Researcher: The target is the lipoyl-binding domain-containing protein from Candidatus Phytoplasma phoenicium.

Target sequence: MSQQIKFYEVVEGISEGTIISFKVKVGDTVQEGDSIVSIETDKVEVEIPSPQTGVITSILAKEGQVVQVGDLLAEIE

Starting minibinder: MSPEEFVKIYLLMFRFALRKDNERWMRNIIRVMEKKRRELGPRLYDYFERQMEELILEELERRARKRKKKKQ

The predicted pose of the binder on its target:
């Protein structure tokens, strides 16, 4: 089953973050809860976890890119 | 995204933050979820809080086991 990995709101009132690094690449198998991408916000650096065990099928943002809450970052099946 | 999936994601982030001992991130997750309390409803919000408590207890036990293992 395909799932979307998005930039979730992690700081109240902060809607932007900068992609620091992706911890995976297309084709990688990951387990639920594994770190997918590290994002820097004004207040805190966070890592977005995989919502399920599966294979990364797409990476839709680039390191250094400024992203908004709700933006799609990757997909997993 | 269903409210249940939303809670699951925030619990995964909380567990990761807890494992990294990232108190600022943990506090921010809690604040965001508190703001979403009305949207989630009381039953699902209570579930989130109970699961957070379980994650904290599990981590404390994990850390205690590591201290005992180092002693051997």
């Amino acid at each position: 089953m395909s799932q979307q990995i998005k930039f979730y709101e992690v700081v109240e009132g902060i809607s932007e973050g900068t992609i620091i690094s992706f911890k995976v690449k297309v084709g990688d198998t990951v387990q639920e809860g594994d770190s997918i991408v590290s994002i820097e916000t004004d207040k805190v650096e966070v890592e977005i976890p995989s919502p399920q065990t599966g294979v990364i099928t797409s990476i839709l943002a680039k390191e250094g890119q400024v992203v908004q809450v709700g933006d799609l970052l990757a997909e997993i099946e | 995204m269903s409210p249940e999936e939303f809670v699951k994601i925030y619990l995964l982030m909380f567990r990761f933050a807890l494992r990294k001992d990232n108190e600022r991130w943990m506090r921010n997750i809690i604040r965001v979820m508190e703001k979403k309390r009305r949207e989630l409803g009381p039953r699902l919000y209570d579930y989130f809080e109970r699961q957070m408590e379980e994650l904290i207890l599990e981590e404390l036990e994990r850390r205690a086991r590591k201290r005992k293992k180092k002693k051997q």

Modeller: All structures and binding effects discussed here are computed, not measured.

Researcher: Would the variant with glutamine in place of Arg24 be a stronger or weaker candidate for binding?

Modeller: Neither; it is predicted to be equivalent. From the binder's second helix, both side chains hydrogen-bond to the backbone of target Lys43 and rest against Val44, so the charge seems dispensable. The starting design remains the incumbent.

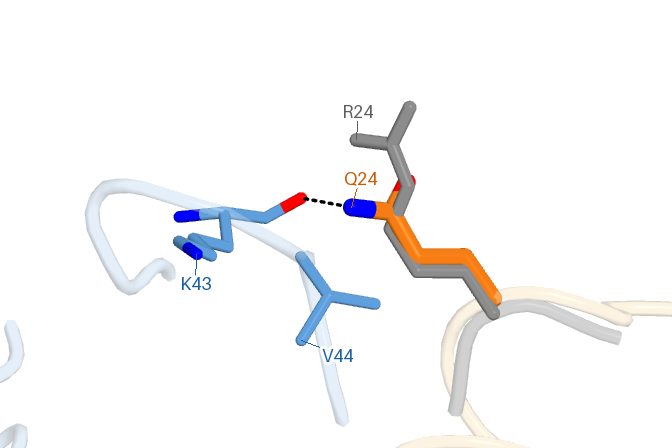
Glutamine (orange) in place of Arg24 (gray), with target Lys43 and Val44 (blue). The close-ups each come from a single predicted structure, whose polar contacts are dashed; only those that persist from model to model count as bonds in the text.

Researcher: Is the interaction likely to be reinforced by glutamate in place of Met1?

Modeller: No, likely left as is. The binder's first residue trades packing on target Tyr8 for a salt bridge to target Lys6, apparently an even exchange. Methionine stays.

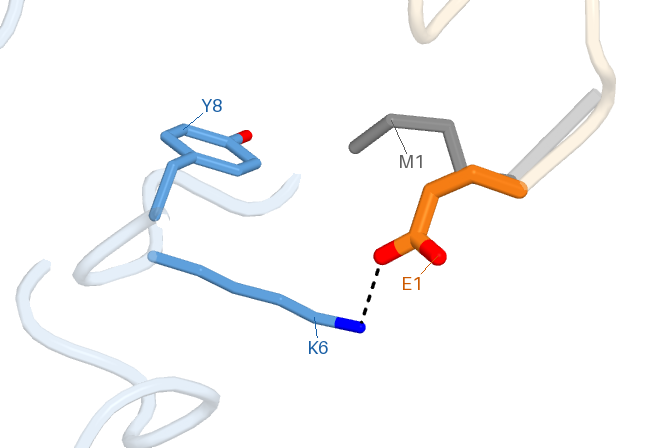
Glutamate in place of Met1, with target Lys6 and Tyr8.

Researcher: Does the binder bind better with phenylalanine in place of Met13 and arginine in place of Phe16?

Modeller: No, worse in the prediction. On the first helix, the new phenylalanine keeps target Val10 and Pro49 and adds Tyr8 and Ile48. Arginine forms a salt bridge with target Glu47 but leaves Ser35. The contacts don't explain the decline, and both substitutions are dropped.

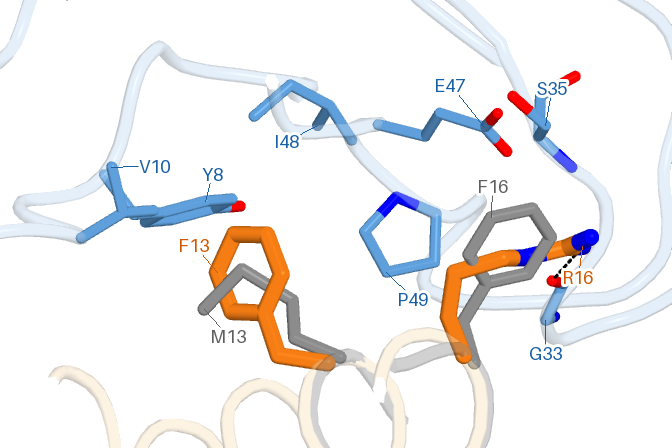
Phenylalanine at 13 and arginine at 16, with target Tyr8, Val10, Glu47 and Pro49.

Researcher: Tell me whether lysine in place of Phe16 affects binding.

Modeller: It seems to: predicted binding improves. The ring lay against target Ser35 and Glu47; lysine hydrogen-bonds to Ser35, while binder Lys20 settles against Glu47. A slimmer side chain may fit better here. This becomes the incumbent.

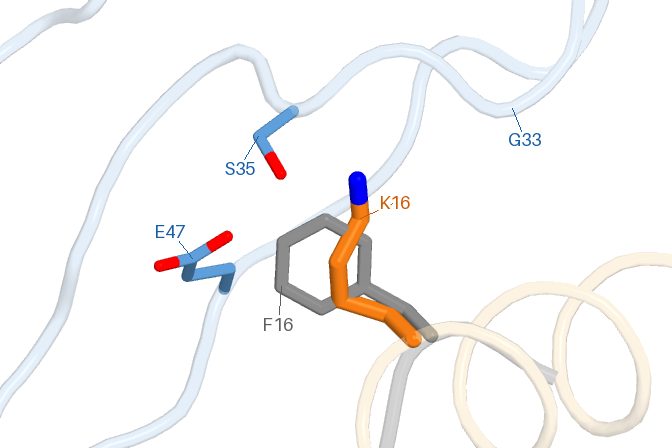
Lysine in place of Phe16, with target Ser35 and Glu47.

Researcher: Would tyrosine in place of Leu12, with tryptophan in place of Asn28, make a stronger or weaker candidate?

Modeller: Weaker, the prediction suggests. Tyrosine keeps leucine's packing on target Glu32, Gly33 and Pro49 and hydrogen-bonds to Glu32. Tryptophan, on the second helix, reaches beyond target Val11 to Glu12. Despite some gains nearby, binder Lys16, Lys20 and Arg31 lose their links to target Ser35, Glu47 and Glu12, respectively. The added bulk may unsettle the fit, so neither is kept.

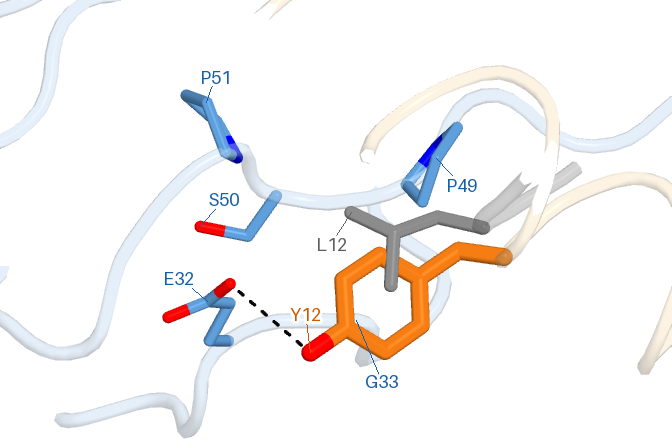
Tyrosine in place of Leu12, with target Glu32, Gly33 and Pro49.

Researcher: Is the interaction likely to be reinforced by arginine in place of Lys35?

Modeller: No, likely unchanged. Both lie against target Glu12 from the second helix. Arginine forms a salt bridge to it as binder Arg31 loses its own, so the pairing seems merely to change hands. Lysine stays.

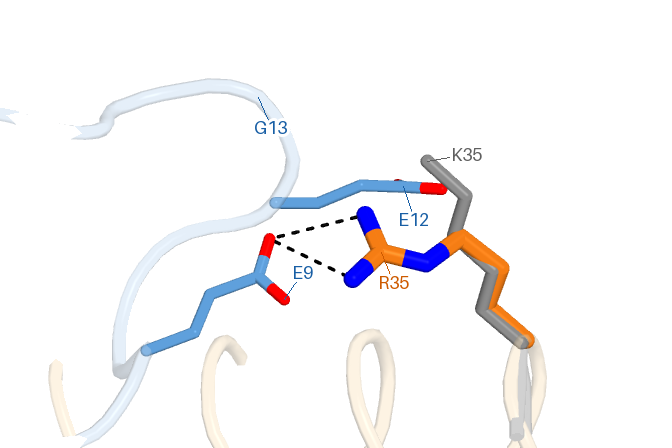
Arginine in place of Lys35, with target Glu12.

Researcher: Does it bind better with isoleucine in place of Lys35?

Modeller: No, it is modelled as far worse. The binder adopts a different pose, with isoleucine against target Val11 and Val44 instead of Glu12. A long, positive side chain may help hold the original arrangement. The incumbent stands.

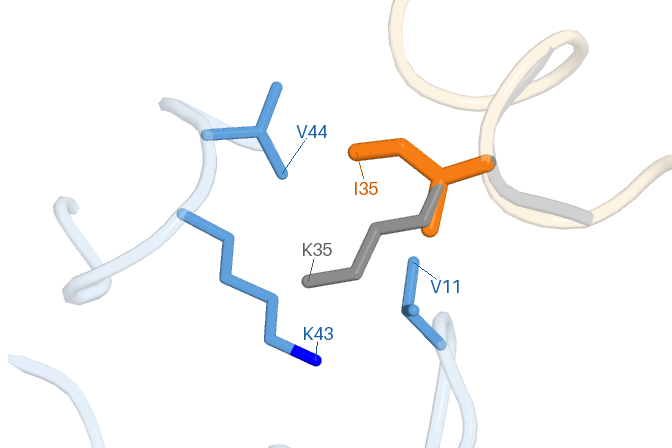
Isoleucine in place of Lys35, with target Val11 and Val44 and the old binder overlaid on the new pose.

Researcher: Tell me whether lysine in place of Arg24 affects binding.

Modeller: It doesn't appear to in the prediction. Lysine keeps target Val44 and lets go of Lys43, again suggesting a tolerant position. Arginine stays.

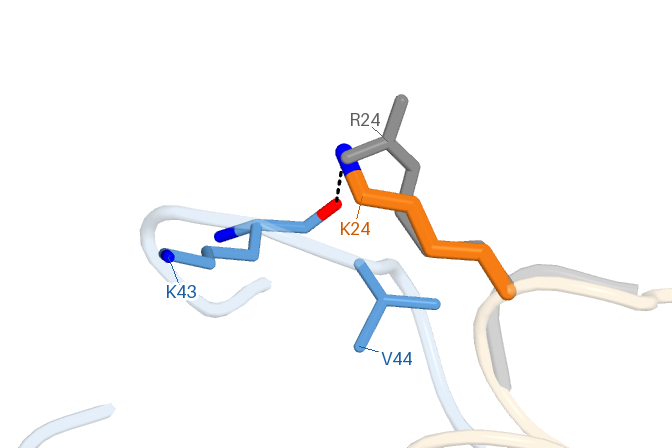
Lysine in place of Arg24, with target Lys43 and Val44.

Researcher: Would glutamate in place of Val32 make a stronger or weaker candidate?

Modeller: Much weaker, by prediction. This second-helix valine nestles against target Glu9, Val10 and Val11. Glutamate keeps Val10 and hydrogen-bonds to the backbone of target Glu12, but brings its charge close to that acidic residue, and binder Arg31 loses its salt bridge there. Repulsion probably adds to the lost packing. Valine stays.

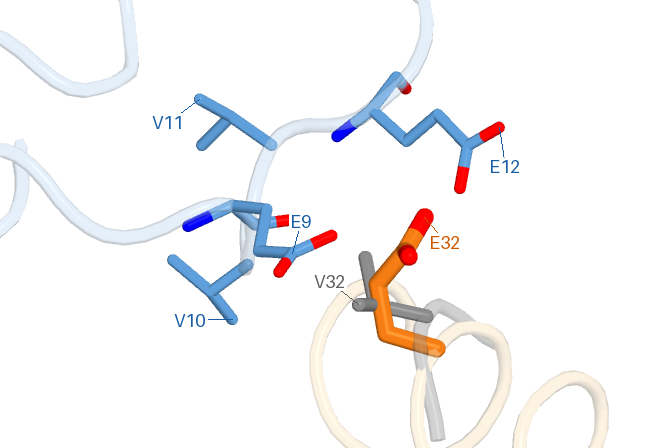
Glutamate in place of Val32, with target Glu9, Val10, Val11 and Glu12.

Researcher: Is the interaction likely to be reinforced by glutamine in place of Arg24 plus threonine in place of Val32?

Modeller: No, likely undermined. Glutamine retains only target Val44, and threonine just grazes the loop from Glu9 to Glu12. Binder Leu12 also leaves target Glu32, and Arg31's salt bridge goes. Since glutamine alone was neutral on the starting design, the polar threonine is the likelier cause. Neither is kept.

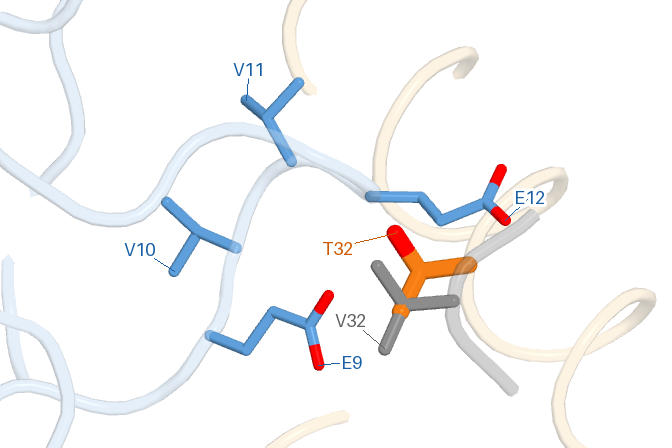
Threonine in place of Val32, with target Glu9, Val10, Val11 and Glu12.

Researcher: Does it bind better with glycine in place of Ile9 and asparagine in place of Leu12?

Modeller: No, far worse in the prediction, with no reliable placement on the target. On the first helix, isoleucine covered target Tyr8 and Pro51, and leucine covered Glu32, Gly33 and Pro49. The pair plausibly strips away a hydrophobic anchor, and glycine may also loosen the helix. The incumbent stands.

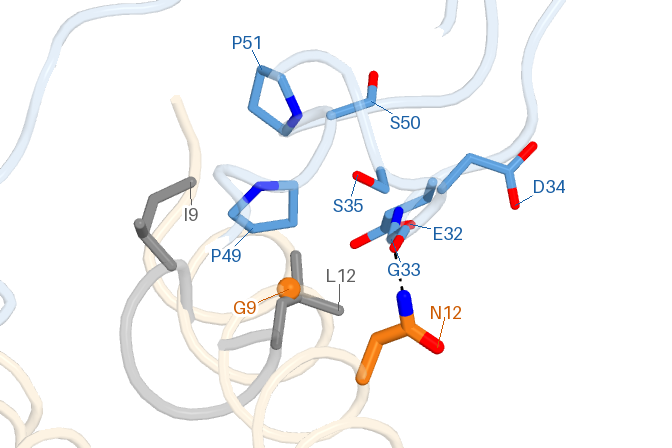
Glycine at 9 and asparagine at 12, with target Glu32, Gly33, Pro49 and Pro51.

Researcher: Tell me whether alanine in place of Val32 affects binding.

Modeller: It seems to: predicted binding weakens. Alanine only brushes target Glu9, while binder Lys16 and Trp25 lose target Ser35 and Val44, respectively. Being nonpolar is apparently not enough without valine's size, so valine stays.

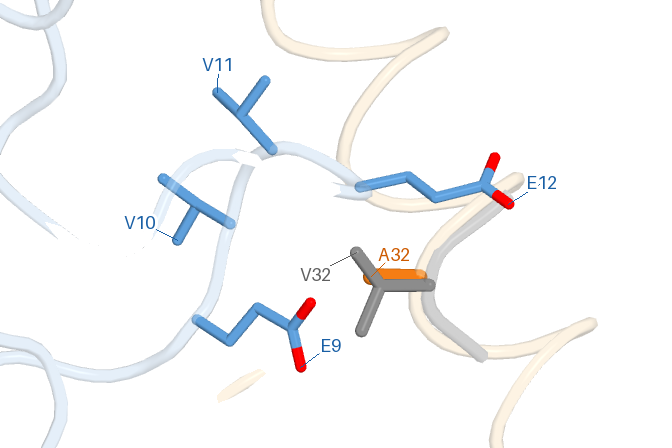
Alanine in place of Val32, with target Glu9, Val10 and Val11.

Researcher: Would glutamate in place of Met13 make a stronger or weaker candidate?

Modeller: Weaker, it is predicted. Glutamate keeps target Pro49 and hydrogen-bonds to Tyr8 but gives up Val10. Among other shifts, binder Met1 and Lys20 lose their packing. A charge probably sits poorly on this hydrophobic patch, and methionine stays.

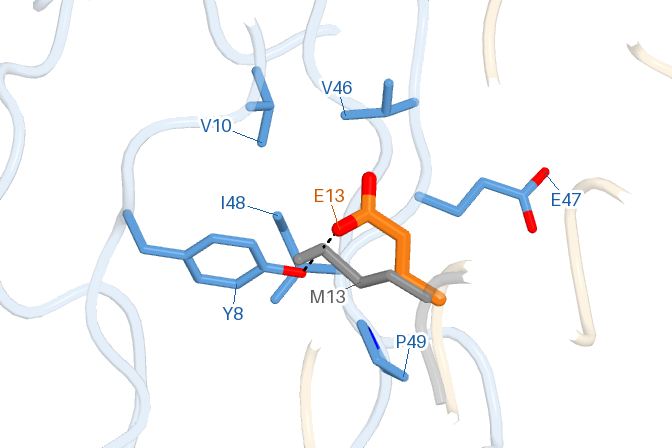
Glutamate in place of Met13, with target Tyr8, Val10 and Pro49.

Researcher: Is the interaction likely to be reinforced by phenylalanine in place of Trp25 and alanine in place of Met26?

Modeller: Yes, likely reinforced. On the second helix, tryptophan lay across target Val44, Val46 and Glu47; phenylalanine sits against Val10 and Val46. Binder Met13 gains target Tyr8, though Arg31's salt bridge is lost. Position 26 has no lasting target contact either way. The smaller ring may seat better between the valines, but neither substitution is tried alone. Both enter the incumbent.

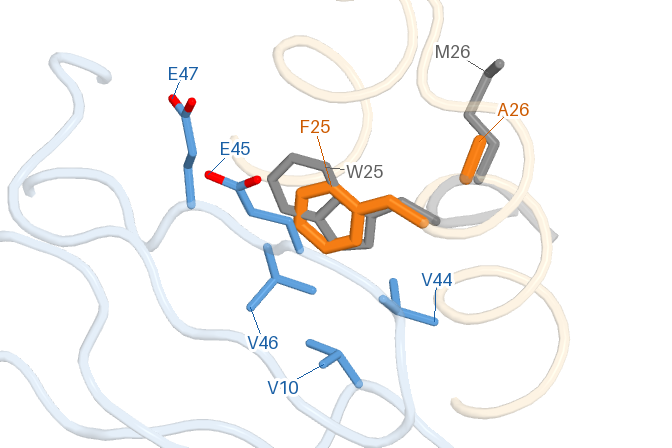
Phenylalanine at 25 and alanine at 26, with target Val10, Val44, Val46 and Glu47.

Researcher: Does it bind better with leucine in place of Lys16?

Modeller: Yes, better in the prediction. Lysine hydrogen-bonded to target Ser35 and touched Glu47; leucine packs against both and reaches Pro49. Snug nonpolar contact seems to outweigh that hydrogen bond and a lost salt bridge between binder Lys36 and target Glu9. This is the new incumbent.

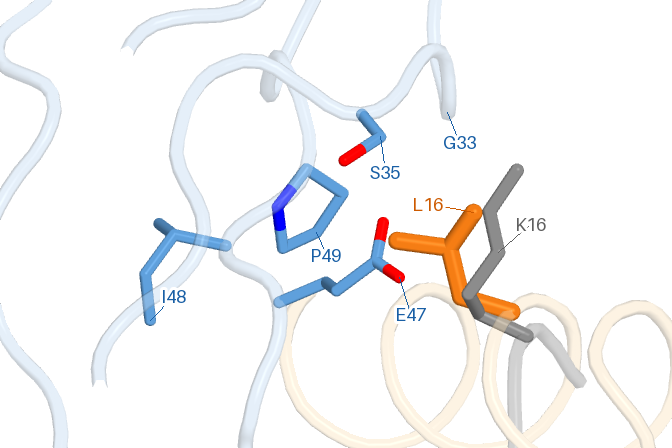
Leucine in place of Lys16, with target Ser35, Glu47 and Pro49.

Researcher: Tell me whether methionine in place of Leu12, with alanine in place of Leu16, affects binding.

Modeller: It seems to: predicted binding weakens sharply. Methionine keeps target Glu32 and Pro49 but misses Gly33, and alanine makes no lasting contact. Binder Ile9, Tyr10 and Phe25 also lose packing. Thinner coverage around target Pro49 may loosen the whole interface, though the blame can't be divided. Both are dropped.

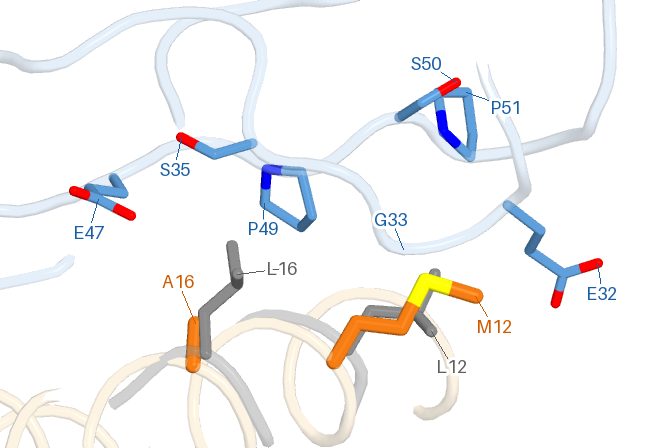
Methionine at 12 and alanine at 16, with target Glu32, Gly33, Ser35, Glu47 and Pro49.

Researcher: Which design is best overall?

Modeller: The one with leucine in place of Phe16, phenylalanine in place of Trp25 and alanine in place of Met26. It is predicted to bind far better than the start, with a confidently modelled interface.

Its sequence: MSPEEFVKIYLLMFRLALRKDNERFARNIIRVMEKKRRELGPRLYDYFERQMEELILEELERRARKRKKKKQ

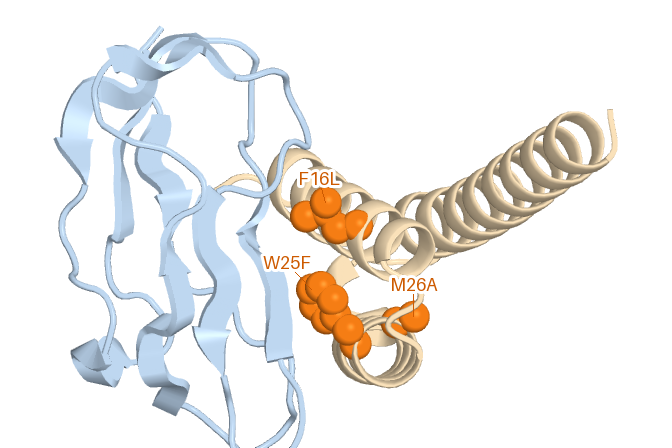
The final complex, with the target pale blue, the binder pale orange and the substituted side chains as orange spheres.

Researcher: What does this target want from a binder?

Modeller: The predictions favor well-fitted hydrophobic side chains over target Tyr8, Val10, Val46, Pro49 and Pro51. That means Ile9, Leu12, Met13 and Leu16 on the binder's first helix, and Phe25 and Val32 on its second, though the evidence for positions 9, 12 and 25 comes only from paired substitutions.

Around that core, they favor lysine or arginine at binder position 35, facing target Glu12. Binder Lys8 and Lys20 also pair with target Glu32 and Glu47, but their worth is untested. Binder positions 1 and 24 tolerate the changes tried.

The predictions argue against acids at binder positions 13 and 32, a smaller or polar residue at 32, isoleucine at 35, and paired changes that shrink the first helix's hydrophobic face. Extra rings or hydrogen bonds are no guarantee of improvement when they disturb the surrounding fit.